# Side-chain swaps in a minibinder against a DUF3240 protein

The target, a bacterial DUF3240 family protein: MKFLIITSVKEHEKDVLNLFKKAKITAFSDVDINGFKTNSAENLIDNWFSNSTDKIRSTLFFTFTEKEKIAVLLEAFKQFNQQKNLINPLRAIVLDVAQFI

The starting binder, 83 residues long: SGEVILEMRKPGERSAEEFMSALEEKAEERGADVTFSLSRDDGGYYIIEITVKSFEDLKLFAKAMAEAYFEALAEEEEEEESN

Modelled complex:
């Protein structure tokens, strides 16, 4: 069992949902966040959680799922990011679940 | 209950301590009820253990984690450009 966090700009939200479907991830939570548009990584994080006028609307997704489904999803994310040559790529963070009640 | 124990591994003690400290700060700013501990596994990795007290805290933690994680990546990229 893993805990998965995903970030995406709003423009790619439907693509993320389609990739979830391909990975058979059917239950997840989402929350809107403010992202940012930048030509360097150093500005990305500072704008997601601020009231800056440079905000880019984004969505944070999180779910608990199995490592096999995550492997399918991450390969699909890699291909999506490469094919689109994105300035604001799909991003994922994976944590282990030691205990879940 | 509603507690979840999460873990992440870091290869170095200093980077694990720095990341855990940054994550703690961001979780506290959001009011997330989470606790942290650091340990070392048999393979020489450092384990950050995160205890999340409720589902509401999990949402706040996920935001804090995303911010801390991507700030750490951005700092690594800055160091490469400076050299």
């Amino acid at each position: 069992m893993k805990f998965l966090i995903i970030t995406s700009v709003k423009e790619h939200e439907k693509d993320v949902l389609n990739l979830f479907k391909k990975a058979k991830i059917t239950a997840f939570s989402d929350v809107d966040i403010n992202g940012f548009k930048t030509n360097s990584a150093e500005n990305l994080i500072d704008n997601w959680f601020s009231n800056s006028t440079d905000k880019i609307r984004s969505t944070l997704f999180f779910t608990f799922t199995e490592k096999e489904k995550i492997a399918v999803l991450l390969e699909a994310f890699k291909q999506f990011n490469q094919q689109k040559n994105l300035i604001n790529p799909l991003r994922a963070i994976v944590l282990d679940v030691a205990q879940f009640i | 209950s509603g507690e979840v124990i999460l873990e992440m591994r870091k290869p170095g003690e200093r980077s694990a301590e720095e990341f855990m400290s940054a994550l703690e700060e961001k979780a506290e700013e959001r009011g997330a009820d989470v606790t942290f501990s650091l340990s070392r596994d048999d393979g020489g990795y450092y384990i950050i253990e995160i205890t999340v007290k409720s589902f509401e805290d999990l949402k706040l933690f996920a935001k804090a984690m995303a911010e801390a994680y991507f700030e750490a990546l951005a700092e690594e990229e800055e160091e490469e450009e400076s050299n």

The site is a largely hydrophobic stretch of target strands and nearby loops. The binder's first strand pairs with target D96, A98 and Q99, while its second helix lies across the sheet. All structures and binding changes here come from computation, not measurement.

Swaps are always in the binder, and each variant is made from the running best and compared with it.

## K63Y+E77I

Q: What does K63Y+E77I do?

A: Predicted binding is much weaker. Binder K63 rests on target V31, whereas tyrosine reaches target I33 instead, and its ring may fit poorly here. Position 77 makes no lasting contact either way.

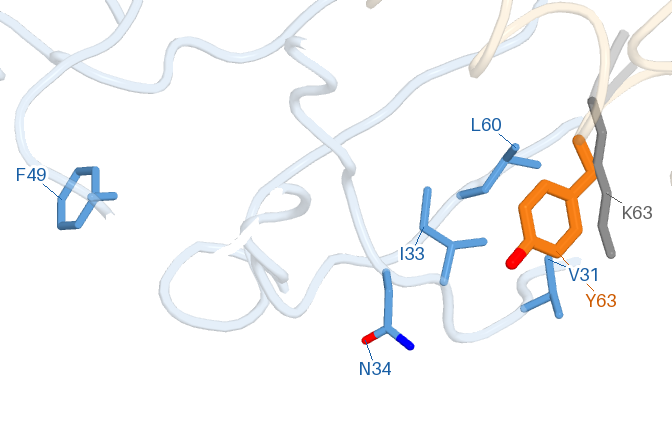
K63Y near target V31 and I33, with the old side chain gray, the new one orange and target residues blue. The close-ups each come from a single predicted structure, whose polar contacts are dashed; the text counts only contacts that most of the models share.

## V4A+K63I

Q: How does V4A+K63I fare?

A: Computed binding goes up, and both swaps enter the running best. Isoleucine covers target V31 and I33 together, plausibly suiting this greasy patch better than lysine. Alanine gives up most of valine's contact with target F64 and F100, while binder A62 gains target F3. Neither swap can be credited alone.

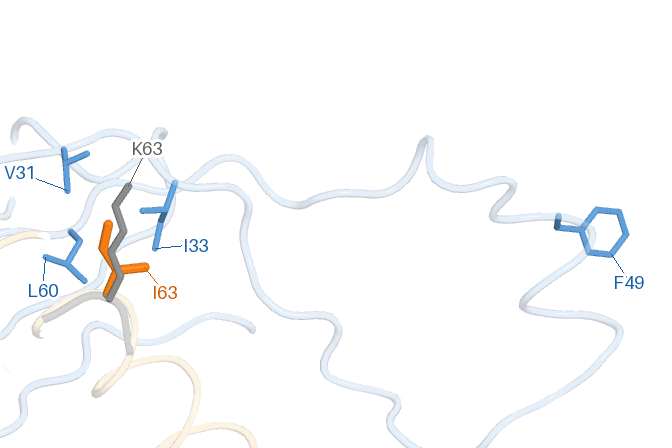
K63I with target V31, I33, F49 and L60.

## A4L+L73E

Q: What comes of A4L+L73E?

A: The pair is predicted to be tolerated, without gain, and is not kept. Leucine restores packing against target F64 and F100, and glutamate forms a salt bridge with target R91. Binder E3 stops packing against target I101 and binder F61 loses target F3, perhaps offsetting the additions.

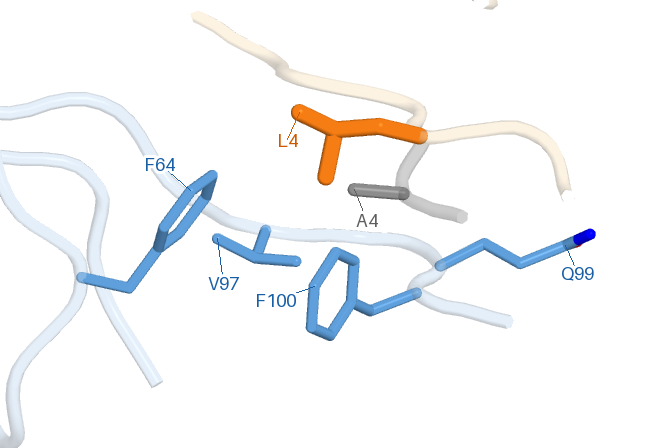
A4L with target F64, V97, Q99 and F100.

## S1D+F55L

Q: Where does S1D+F55L land?

A: It is inferior by the score. Binder F55 lies against target F62, which the smaller leucine only grazes, so lost aromatic packing is a likely cost. Aspartate also drops serine's faint contact with target I101.

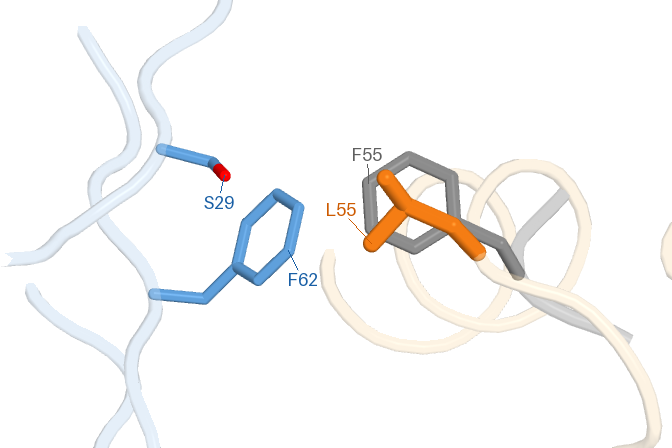
F55L with target S29 and F62.

## E3L+A74E

Q: What happens with E3L+A74E?

A: This pair is predicted to be advantageous and joins the running best. Leucine keeps the backbone hydrogen bond to target I101, though not glutamate's packing there. E74 just brushes target R91, where opposite charges may help. The contacts do not clearly explain the gain.

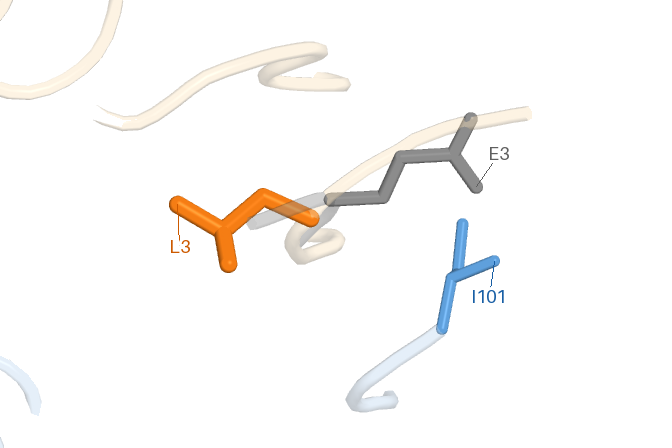
E3L beside target I101.

## K59A+A62Q

Q: How does the binder respond to K59A+A62Q?

A: Computed binding drops sharply, and no reliable pose emerges. Binder A62 sits against target F3, I5 and F62, a hydrophobic spot probably too tight for polar glutamine. K59A also shortens a side chain that leans on target F62.

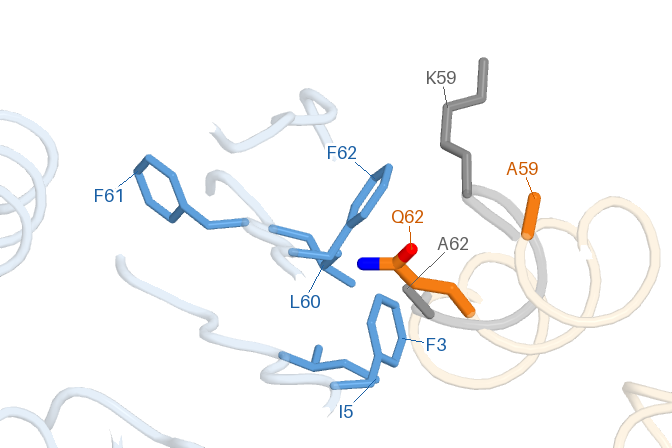
A62Q and K59A with target F3, I5, L60 and F62.

## L6Y+F70Y

Q: What is the effect of L6Y+F70Y?

A: It is predicted to be highly damaging, leaving the placement uncertain. In the running best, binder L6 nestles among target F3, L95 and V97, and binder F70 meets target R91 and I93. Tyrosine adds only a hydroxyl at 70, but at 6 it brings a bulky ring that may not fit.

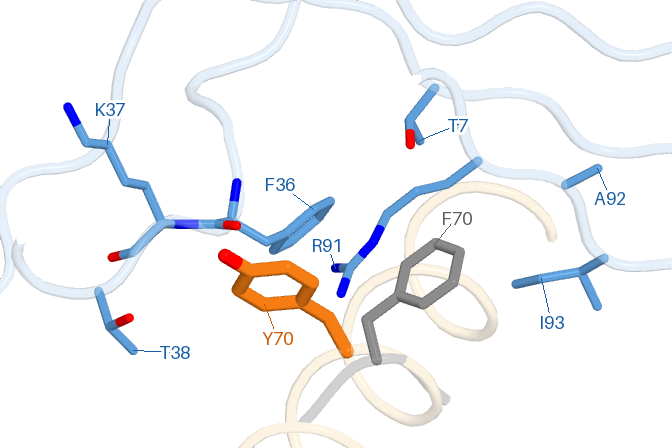
F70Y, laid onto the earlier design's pose, with target T7, R91 and I93.

## E7L+M8A

Q: How does E7L+M8A compare?

A: Predicted binding is far weaker, with no trustworthy pose. Binder E7 makes a backbone hydrogen bond to target D96 and contacts target A98, while binder M8 has no consistent partner. Leucine could keep a backbone bond, so the contacts leave the cause unclear.

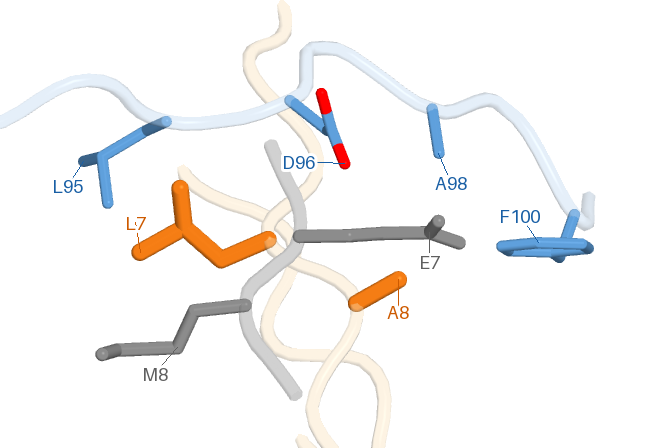
E7L and M8A with target L95, D96, A98 and F100.

## L58I+F70E

Q: What does L58I+F70E bring?

A: Computed binding goes down. Isoleucine retains leucine's partners, target F3, F62 and F64. Glutamate trades the ring's packing on target R91 and I93 for a salt bridge to that arginine. The charge pair may not repay the lost cover, although isoleucine's different branching could also matter.

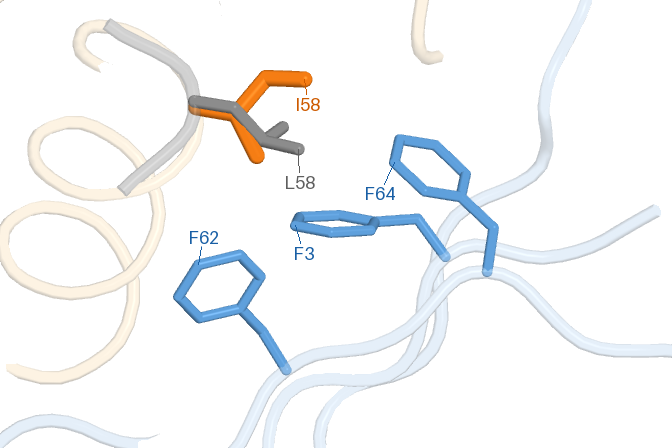
L58I with target F3, F62 and F64.

## A62R+E67D

Q: How does A62R+E67D turn out?

A: It is far inferior by the score and cannot be docked with confidence. Arginine, like glutamine, probably overfills alanine's place against target F3, I5 and F62, and it adds a charge. Aspartate shortens the side chain that reaches target F36, so the blame may be shared.

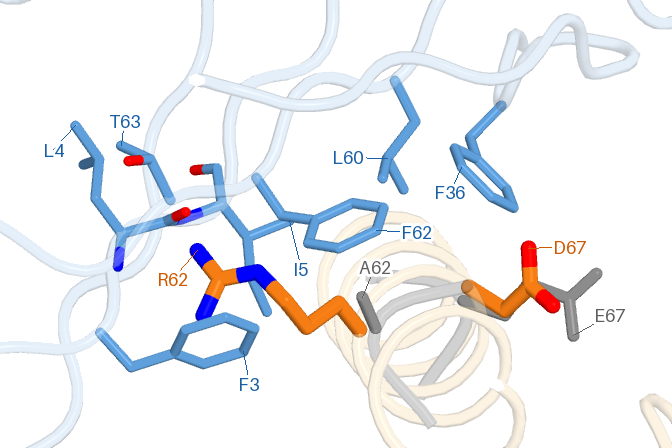
A62R and E67D, laid onto the earlier design's pose, with target F3, I5, F36 and F62.

## I50V+F70V

Q: What follows from I50V+F70V?

A: Predicted binding is weaker. V70 loses target I93 and only skims target F36 and R91, again suggesting that a ring is useful here. V50 loses a marginal contact with target L95. Binder M8 takes over from M65 on that leucine, and binder F61 leaves target F3.

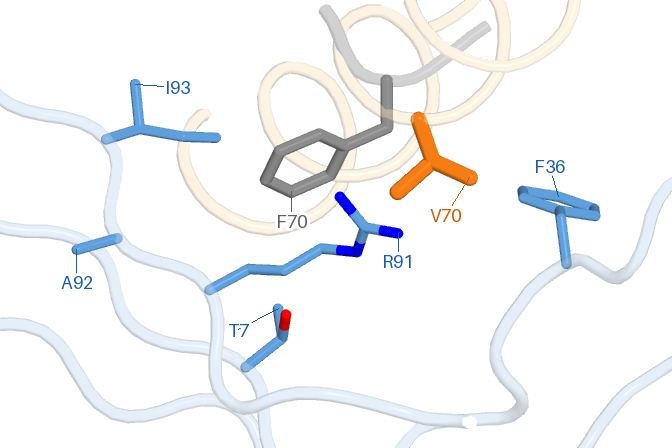
F70V with target T7, F36, R91 and I93.

## E7Q+M65L

Q: What does E7Q+M65L change?

A: The pair is predicted to be damaging. Glutamine keeps glutamate's contacts, and leucine meets target I5, I93 and L95 as methionine does. However, binder L6 loses target V97 and binder F61 loses target F3, while binder M8 gains target L95. Branched leucine may settle less easily than flexible methionine, shifting its neighbours.

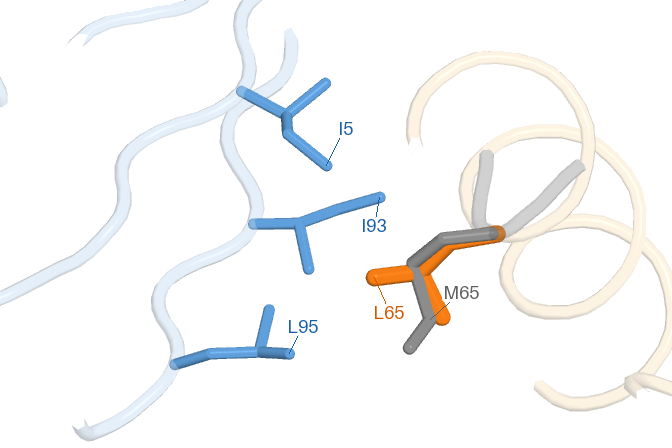
M65L with target I5, I93 and L95.

## L3A+A4F

Q: How does L3A+A4F perform?

A: Computed binding falls. Phenylalanine adds target F100 to alanine's contact with target F64, but binder position 3 loses its backbone hydrogen bond to target I101. Looser strand pairing may outweigh the extra packing.

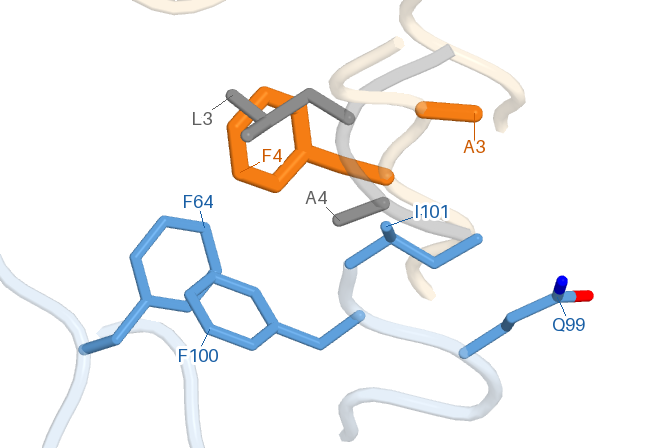
A4F and L3A with target F64, Q99, F100 and I101.

## A62G+A66V

Q: What is the outcome of A62G+A66V?

A: Predicted binding is much weaker. Glycine loses target F3 and scarcely reaches target I5 and F62, while valine turns light contacts with target T7 and L60 into firmer packing. Despite some gains elsewhere, binder F55 and L58 both leave target F62, and binder F61 leaves target F3. The helix seems to shift, and glycine may also destabilize it.

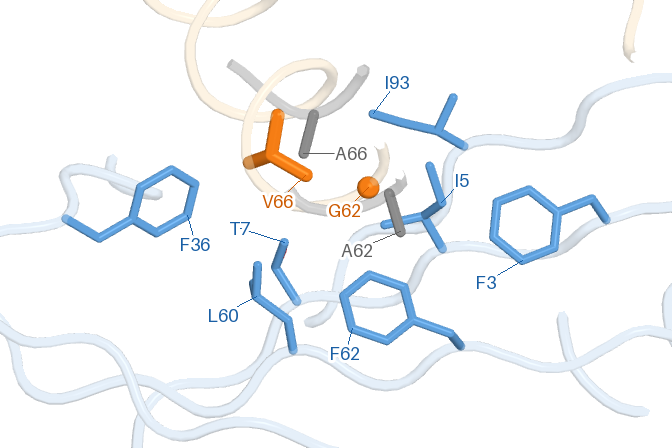
A66V and A62G with target F3, I5, T7, L60 and F62.

## L58Y+I63L

Q: Where does L58Y+I63L leave the interface?

A: Computed binding goes down steeply. Of leucine's partners, target F3, F62 and F64, tyrosine keeps only F64, suggesting it is too large for this aromatic cluster. Binder F55 also loses target F62. At 63, leucine holds target V31 but exchanges target I33 for L60.

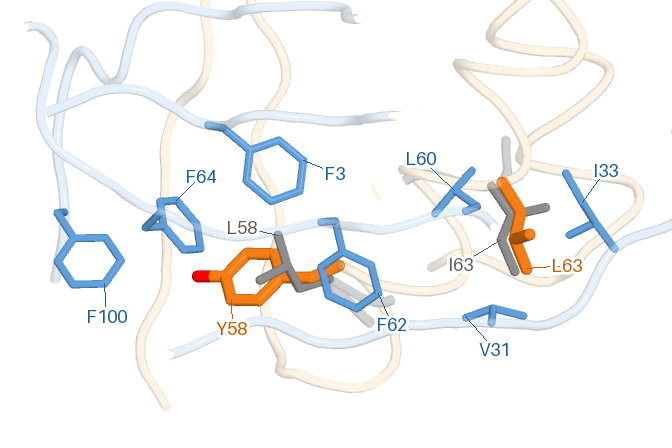
L58Y and I63L with target F3, V31, I33, F62 and F64.

## F70Y+E74L

Q: What results from F70Y+E74L?

A: Predicted binding is about the same, and the running best stands. Tyrosine keeps target R91, loses target I93, and both packs against and hydrogen bonds to target T7. L74 trades a glancing contact with target R91 for packing on target A41, and binder E71 gains target I45. Since Y70 is tolerated here, L6Y is the likelier cause of the drop with L6Y+F70Y.

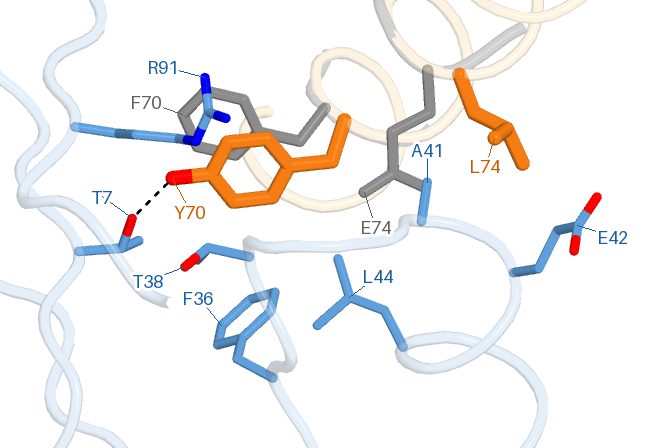
F70Y and E74L with target T7, F36, A41 and R91.

## The final design

The best design overall carries E3L+V4A+K63I+A74E. It has a confidently modelled interface and stronger predicted binding than the start.

Its sequence: SGLAILEMRKPGERSAEEFMSALEEKAEERGADVTFSLSRDDGGYYIIEITVKSFEDLKLFAIAMAEAYFEALEEEEEEEESN

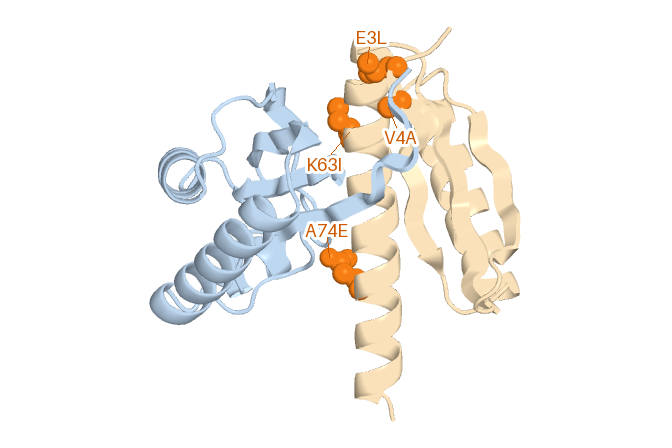
The final complex, with the target pale blue, the binder pale orange and side chains that differ from the start as orange spheres.

## What this target wants

The predictions favor a paired strand beside a closely fitted hydrophobic helix, though paired swaps make each position's preference an inference. Binder positions 3, 5 and 7 make backbone hydrogen bonds along the target's edge from D96 to I101, and binder L6 fits among target F3, L95 and V97. Alanine suffices at binder position 4.

Along the helix, they favor phenylalanine at 55, leucine at 58 and alanine at 62 around target F62, with binder F61 on target F3 and L95. Isoleucine at 63 spans target V31 and I33, methionine at 65 covers target I5, I93 and L95, and an aromatic ring at 70 rests on target R91.

The models argue against tyrosine at binder positions 6, 58 and 63, glycine or long polar side chains at 62, and giving up the ring at 55 or 70, even when a salt bridge replaces the latter.